# Nanobody variants against holo-[acyl-carrier-protein] synthase

The target was holo-[acyl-carrier-protein] synthase from Eggerthellaceae.

Target sequence: MIIGIGTDILEHEQLAALDGKWDDAFFRRTFTPAEHAEALASTNPLHYFAGRFCVKESVIKAFNGWAETAQMKDIETLSDPTGEPRVYMRGALEGVLPDDTHVHVSISHDKHFSVAFVVGERP

Starting nanobody, numbered sequentially: QVQLQESGGGLVQAGGSLRLSCAVSGSISKILIMDWYRQAPGKQRELVASLGSFDSTEYADSVKGRFTITRDNAKNTVYLQMNSLKPEDTAVYYCHAYIFDEDYGGPLEAYWGQGTQVTVSS

Folding the sequences together gives this model.
Amino acid sequence: MIIGIGTDILEHEQLAALDGKWDDAFFRRTFTPAEHAEALASTNPLHYFAGRFCVKESVIKAFNGWAETAQMKDIETLSDPTGEPRVYMRGALEGVLPDDTHVHVSISHDKHFSVAFVVGERP
Amino acid sequence: QVQLQESGGGLVQAGGSLRLSCAVSGSISKILIMDWYRQAPGKQRELVASLGSFDSTEYADSVKGRFTITRDNAKNTVYLQMNSLKPEDTAVYYCHAYIFDEDYGGPLEAYWGQGTQVTVSS
Repeated sequence: MIIGIGTDILEHEQLAALDGKWDDAFFRRTFTPAEHAEALASTNPLHYFAGRFCVKESVIKAFNGWAETAQMKDIETLSDPTGEPRVYMRGALEGVLPDDTHVHVSISHDKHFSVAFVVGERP
Repeated sequence: QVQLQESGGGLVQAGGSLRLSCAVSGSISKILIMDWYRQAPGKQRELVASLGSFDSTEYADSVKGRFTITRDNAKNTVYLQMNSLKPEDTAVYYCHAYIFDEDYGGPLEAYWGQGTQVTVSS
């Protein structure tokens, strides 16, 4: 049973003023240390951050009303050993969704845009 | 064209209270983070309180338990309730925000207000 769906798209140019300024408060407050580490290890950190930002927005849209007090960094997306993105609910979001909930994420990029797609489902 | 305007500053005796307001105006799509900073003479600007997109709050250790940040989404206004004020709280208080100017077409930018003076006399 699908219990939530969300999508978000971001033009990379919208973050251009902050490109290379990875210590800016925006990045420090929006992304976890682990997300920072993965971004800085990637070939294009701005595109990496844009994609993860889209995931955070997509999760908010998918589960609106379940997490009224969380921060953006409470939605963490990391690559698993195969390179697939996995979403983790941290901090104030821990335990908010039912235990049998599966959250699926897909991220795509081109030169100009990042897009994310989130589906929450239960058996 | 986005503007942040602080109000509510003034002179108050130690132990007193003030409520600061920051109103956001202009063509905005989304406010992501709203903050209060302060700067005392001869010191660097410091974060006092922050309100995230899910209404999560963070406070500087020096103000925890005395200050409360809240917002009114209908008015695009953030408030800082300042209780049990100390002379050390004397500073110019600045509103700060990360805002998308237009729906998905505009840049994410940081905006600062002009500041409001808070003076706490002993």

All structures and outcomes below were computed, and none was confirmed by experiment.

## Contacts across the three CDRs

D35Q+S53W replaced binder Asp35, which formed a salt bridge with target Arg29, and Ser53, which grazed target Met72. All told, the variant was predicted to bind much more weakly and was discarded. No reliable pose emerged. Losing the charge pair or crowding the interface with tryptophan could each have been responsible.

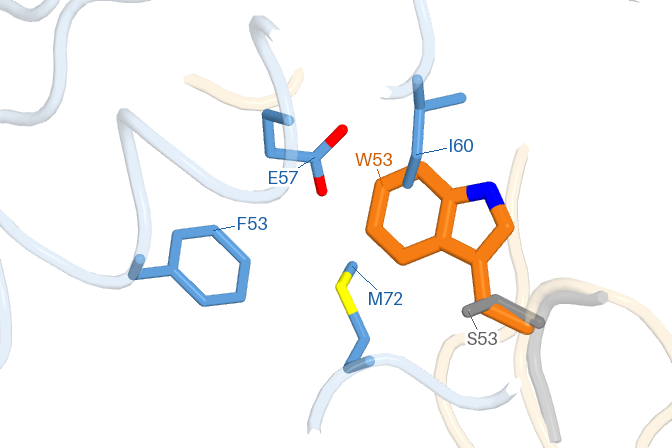
S53W overlaid on the parent pose near target Phe53, Glu57, Ile60 and Met72, with the old side chain gray, the new one orange and target residues blue. Dashes in these pictures mark polar contacts in a single prediction; the text follows the consensus of the predictions, so the two can differ.

D55G+P107K changed binder Asp55 and Pro107, which lightly touched target Glu68 and Gln14, respectively. With both replacements, predicted affinity rose, and the variant became the parent sequence. Lys107 packed against target Glu13 and formed a salt bridge with it, while Gly55 remained peripheral. Binder Leu108 gained contact with target Leu18, and binder Ile33 stopped packing against target Arg29. The new charge pair may have helped, as may removing an acid near Glu68.

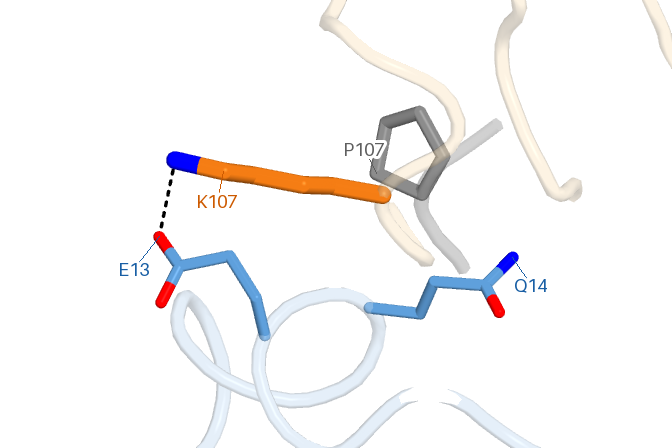
P107K beside target Glu13 and Gln14.

In S29F+K30R+S56G+D103S, binder Ser29 and Asp103 had no lasting contacts, Lys30 paired with target Glu57, and Ser56 lay against target Ala70 and Gln71, hydrogen-bonding to the Ala70 backbone. Placed in the parent sequence, the set shifted predicted binding very favorably and was carried forward. Arg30 kept the salt bridge, while Phe29 and Ser103 made no steady contact. Binder Gly56 and Phe54 formed backbone-to-backbone hydrogen bonds with target Ala70, and Phe54 also reached target Lys56. Target Gln71 exchanged a hydrogen bond with binder Glu58 for one with the Thr57 backbone. Glycine plausibly let CDR2 settle closer, although no replacement was tested alone.

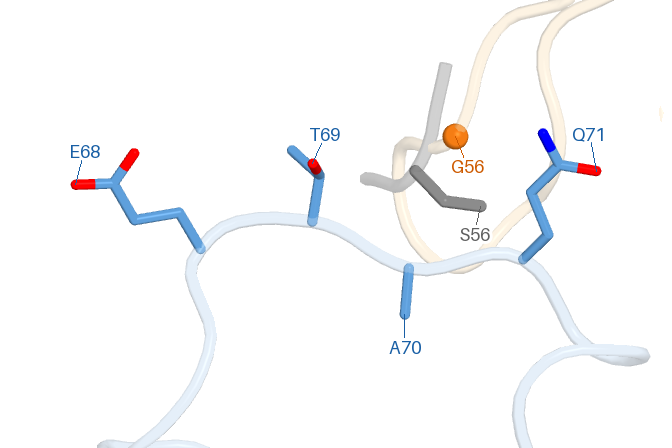
S56G beside target Glu68, Thr69, Ala70 and Gln71.

## The surface around target Phe26

Y98K replaced binder Tyr98, which packed against target Asp24 and Phe26 and hydrogen-bonded to Asp24 and the Phe26 backbone. In silico, affinity declined sharply relative to the parent sequence, which was retained. The complex could not be modelled with confidence. Although lysine could complement Asp24, it probably could not reproduce the combination of a flat ring and a well-placed hydroxyl.

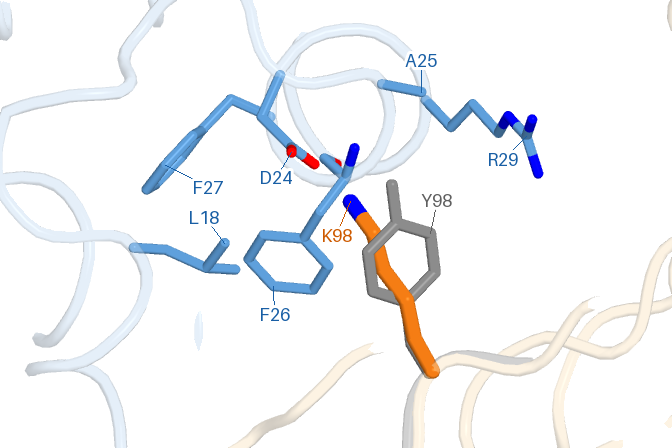
Y98K overlaid on the parent pose near target Asp24, Ala25 and Phe26.

L108I altered binder Leu108, which lay against target Leu15, Leu18 and Phe26 and shared a backbone hydrogen bond with target Gln14. For this variant, the predicted strength of binding shrank, and it was dropped. Ile108 kept all these interactions, and binder Ile33 gained packing against Phe26, so the contacts did not explain the loss. Branching nearer the backbone may have fitted less comfortably.

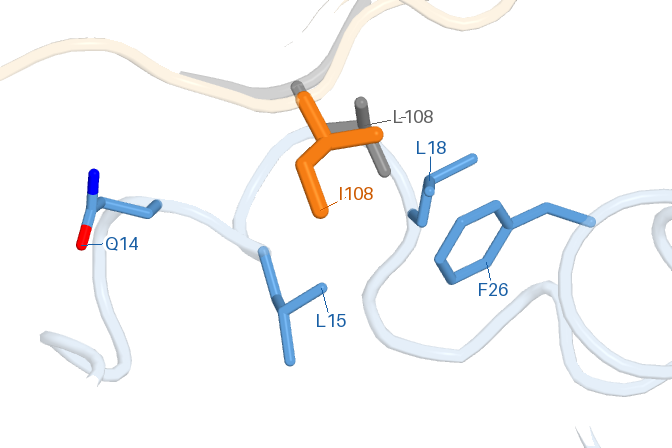
L108I among target Gln14, Leu15, Leu18 and Phe26.

D35G+G56L replaced binder Asp35, the partner of target Arg29, and Gly56, whose backbone bonded to target Ala70. Overall, the variant was predicted to bind far more weakly and was set aside. Its pose was uncertain. Glycine could not pair with Arg29, and leucine may have obstructed the close approach of CDR2.

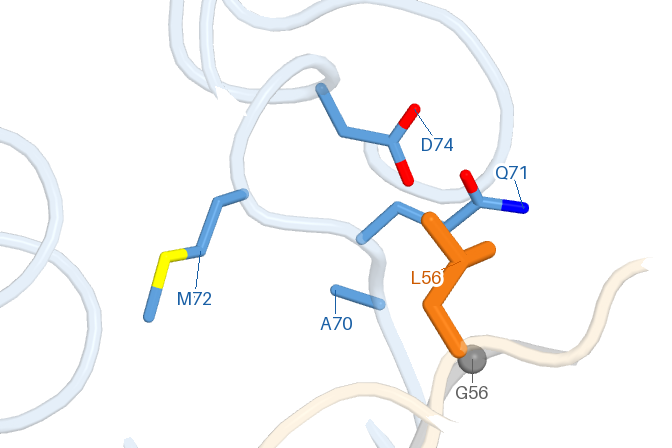
G56L overlaid on the parent pose near target Ala70, Gln71 and Met72.

L32R+F54V+Y98G+F100L changed four packing residues of the binder. Leu32 touched target Phe26, Phe53 and Met72; Phe54 touched target Lys56, Glu57, Ile60, Ala70 and Met72; Tyr98 touched target Asp24 and Phe26; and Phe100 touched target Leu10, Gln14 and Phe53. When the binder carried all four replacements, its computed affinity fell steeply, and the parent sequence stood. No dependable pose was found, perhaps because three rings were removed while a charge entered a hydrophobic patch.

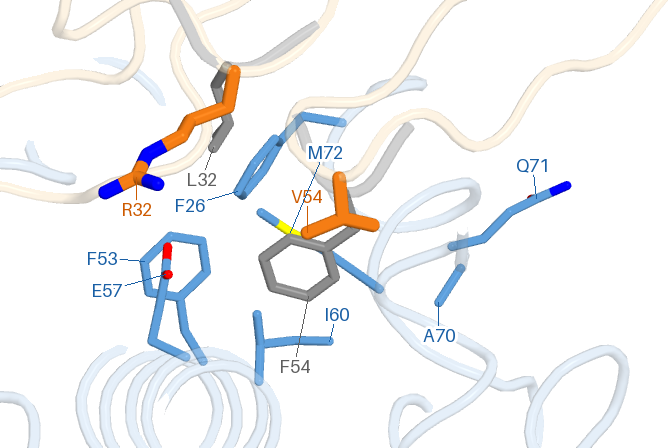
F54V and L32R overlaid on the parent pose near target Phe26, Phe53, Ile60 and Met72.

## The surface around target Glu57

F54I replaced only binder Phe54, which spanned target Lys56, Glu57, Ile60, Ala70 and Met72. Introduced into the parent sequence, it shifted predicted binding unfavorably and was not kept. Ile54 touched target Ile60, Ala70, Gln71 and Met72 but missed Lys56 and Glu57, and its backbone hydrogen bond moved from target Ala70 to Thr69. The site appeared to need the reach of the ring as well as hydrophobicity.

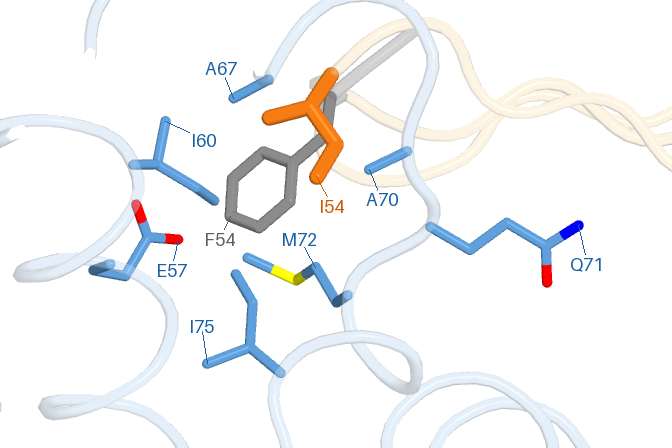
F54I near target Glu57, Ile60, Ala70 and Met72.

R30W replaced binder Arg30, the salt-bridge partner of target Glu57. Modelled affinity declined relative to the parent sequence, so arginine stayed. Trp30 packed against target Phe53 and Glu57, but this apparently did not compensate for the lost charge pair.

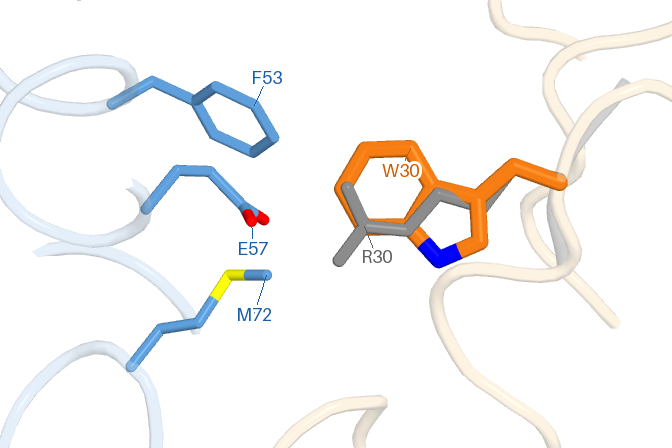
R30W near target Phe53, Glu57 and Met72.

## Target helix 13–18 and the opposing loops

T57K+L108W changed binder Thr57, whose backbone bonded to target Gln71, and Leu108, which sat against target Leu15, Leu18 and Phe26. The expected strength of binding shrank greatly, and the variant was discarded. It could not be placed reliably. Tryptophan may have overfilled the site suited to leucine, though Lys57 could also have contributed.

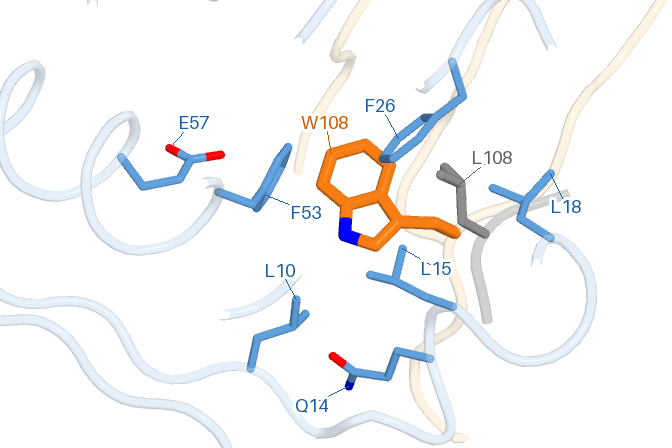
L108W among target Gln14, Leu15, Leu18 and Phe26.

G56T+E58T+F100T+G106M altered binder Gly56 and Gly106, whose backbones bonded to target Ala70 and Gln14, respectively. It also removed binder Glu58, which touched target Gln71 and paired with Lys73, and Phe100, which packed against target Leu10, Gln14 and Phe53. Taken together, the variant was predicted to bind much more weakly and was dropped. No trustworthy pose remained to distinguish the effects of lost charge, lost packing and added bulk.

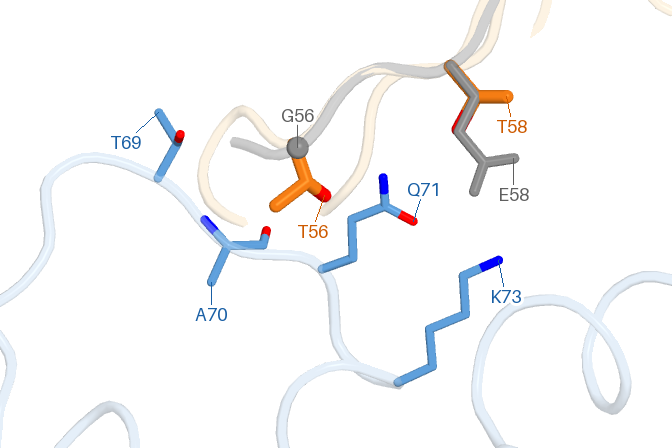
G56T and E58T overlaid on the parent pose near target Ala70, Gln71 and Lys73.

E109L replaced binder Glu109, which only brushed target Ala17. With leucine there, predicted affinity rose, and the variant became the parent sequence. Leu109 touched Ala17 just as lightly, leaving the gain unexplained by contacts. Removing a negative charge near a helix bearing target Glu13 was one possible reason.

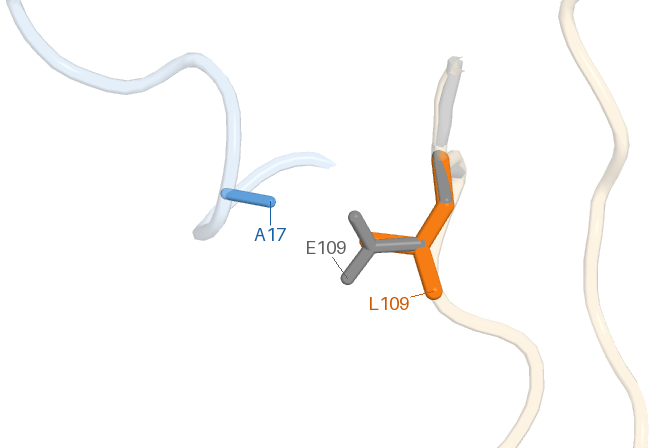
E109L beside target Ala17.

In R30K+M34L+G52L+K107A, binder Arg30 and Lys107 had paired with target Glu57 and Glu13, respectively, whereas Met34 and Gly52 had no steady contacts. Placed in the parent sequence, the set shifted computed binding very unfavorably and was rejected. Both salt bridges disappeared, with Ala107 merely grazing target Gln14. Leu34 stayed out of contact, while Leu52 and Phe54 packed against target Gln71. Binder Leu32, Tyr37 and Phe54 lost interactions with target Met72, Arg29 and Lys56, respectively. Because Lys30 had reached Glu57 in the starting design, the other replacements may have displaced it.

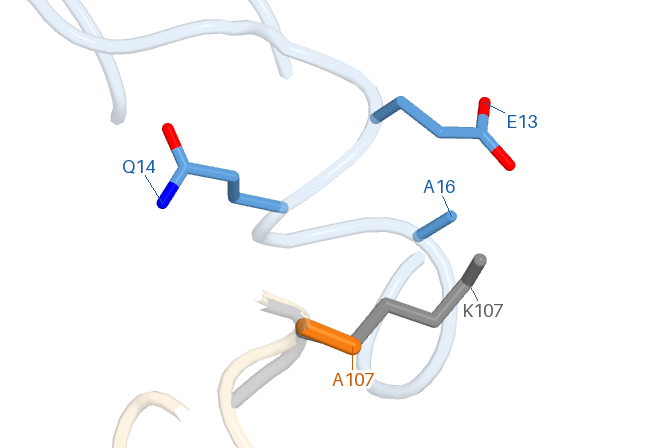
K107A near target Glu13, Gln14 and Ala16.

## Target loop 68–71 and the wider interface

I33T+F54I+Y98L+L109F changed binder Ile33, lightly touching target Phe26, Arg29 and Thr30, and Leu109, beside target Ala17. It also replaced binder Phe54, whose contacts around target Ile60 now included Ile75, and Tyr98, bonded to target Asp24 and Phe26. In silico, affinity fell far below that of the parent sequence, which was kept. The pose was unresolved. F54I had already been unfavorable alone, and losing the tyrosine probably compounded the effect.

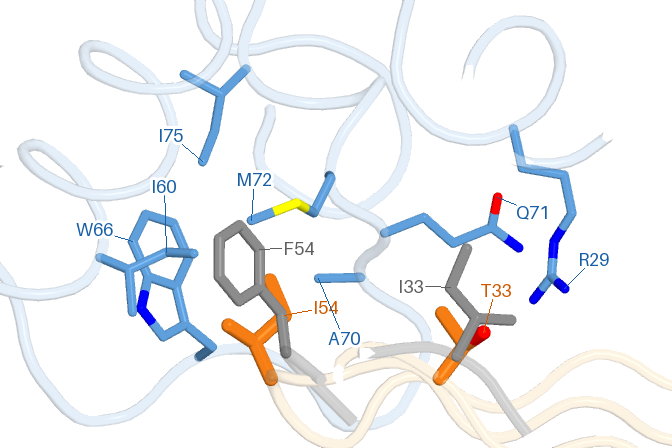
F54I and I33T near target Arg29, Ile60, Met72 and Ile75.

S53T+G56Q replaced binder Ser53, in slight contact with target Met72, and Gly56, backbone-bonded to target Ala70. For this variant, predicted binding strength shrank markedly, and neither replacement was retained. Thr53 made no steady contact. Gln56 packed against target Ala70 and Gln71, but the backbone bonds from binder positions 54 and 56 to Ala70 vanished. Binder Leu32 also lost target Met72, and Phe54 lost target Lys56. The added side chain may have held CDR2 away from the target backbone.

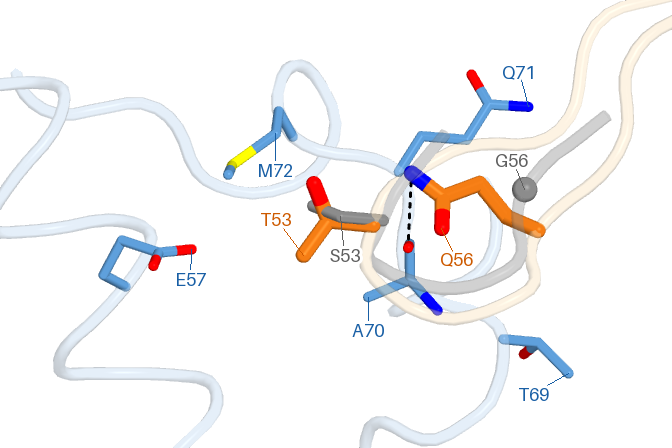
G56Q and S53T near target Ala70, Gln71 and Met72.

S53I+F54T+G56F+L108I altered binder Ser53 beside target Met72, Phe54 and Gly56 along target Ala70, and Leu108 against target Leu15, Leu18 and Phe26. All told, the variant was expected to bind far more weakly and was discarded. No confident placement was obtained. The set likely combined reduced packing at position 54, crowding at 56 and the penalty already seen for L108I.

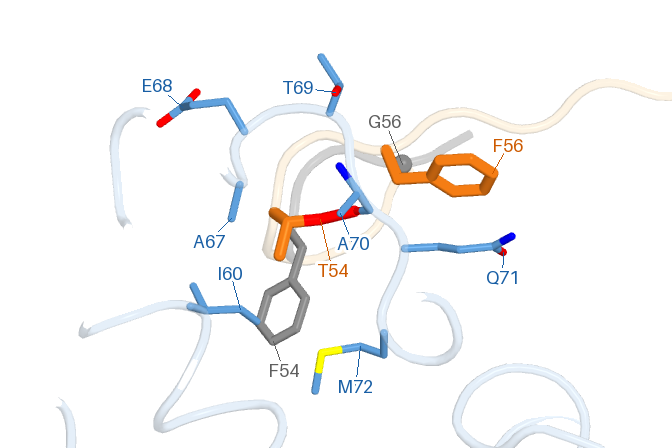
F54T and G56F near target Ile60, Ala70, Gln71 and Met72.

R30E+G56R+E58L+Y98G replaced binder Arg30 and Glu58, the respective partners of target Glu57 and Lys73, along with Gly56 at target Ala70 and Tyr98 at target Asp24 and Phe26. With these replacements, modelled affinity dropped sharply, and the parent sequence stood. The binding mode was uncertain. Repulsion between binder Glu30 and target Glu57 was one of several plausible causes.

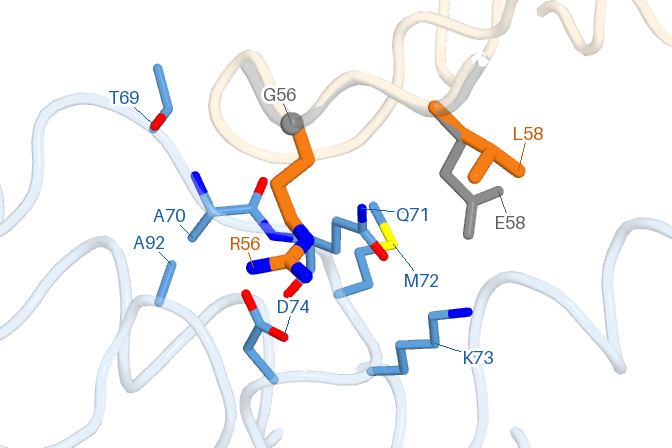
G56R and E58L overlaid on the parent pose near target Ala70, Gln71 and Lys73.

G55E+G106F changed binder Gly55, which skimmed target Thr69 and Ala70, and Gly106, whose backbone bonded to target Gln14. Added to the parent sequence, the pair shifted predicted binding unfavorably and was not adopted. Phe106 kept the hydrogen bond and added packing against Gln14, while Glu55 lightly touched target Glu68, Thr69 and Ala70. Returning an acid to the vicinity of Glu68 may have been costly, as may losing two flexible glycines.

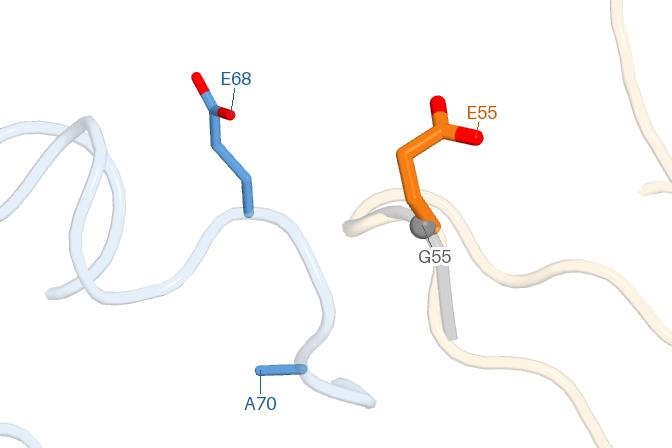
G55E near target Glu68 and Ala70.

## The interface as a whole

The best design carried S29F+K30R+D55G+S56G+D103S+P107K+E109L. It had a confidently modelled interface and was predicted to bind far more strongly than the starting nanobody.

Final sequence: QVQLQESGGGLVQAGGSLRLSCAVSGSIFRILIMDWYRQAPGKQRELVASLGSFGGTEYADSVKGRFTITRDNAKNTVYLQMNSLKPEDTAVYYCHAYIFDESYGGKLLAYWGQGTQVTVSS

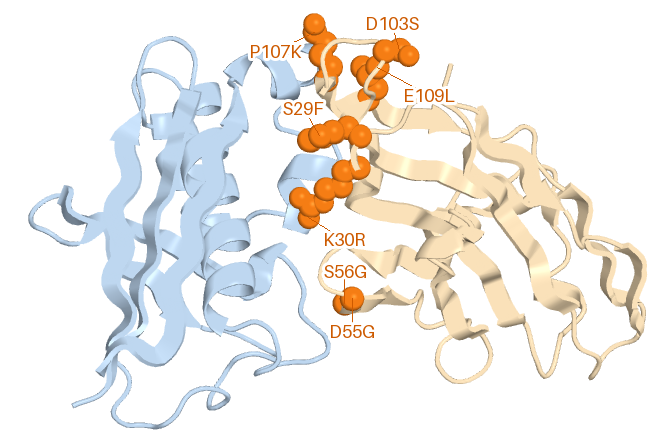
The final complex, with the target pale blue, the binder pale orange and side chains differing from the start shown as orange spheres.

The predictions favored a hydrophobic core with closely matched shapes. Single replacements supported binder Tyr98 against target Asp24 and Phe26, the Phe54 ring around target Ile60 and Met72, and Leu108 against target Leu15, Leu18 and Phe26. Binder Leu32 and Phe100 completed the packing at target Phe53, but were changed only in combinations.

Around this core, the predictions favored complementary charges: binder Arg30 and Lys107 opposite target Glu57 and Glu13, and binder Asp35 and Glu58 opposite target Arg29 and Lys73. Of these, only Arg30 was tested alone. Binder Tyr37 and Ser50 added hydrogen bonds to target Arg29. Glycine at binder position 56 accompanied close backbone pairing with target Ala70, and leucine was preferred to glutamate at 109.

The models argued against removing the aromatic anchors, breaking the salt bridges or substituting isoleucine at binder position 108. Less directly, they disfavored a bulky side chain at binder position 56 and an acid at 55.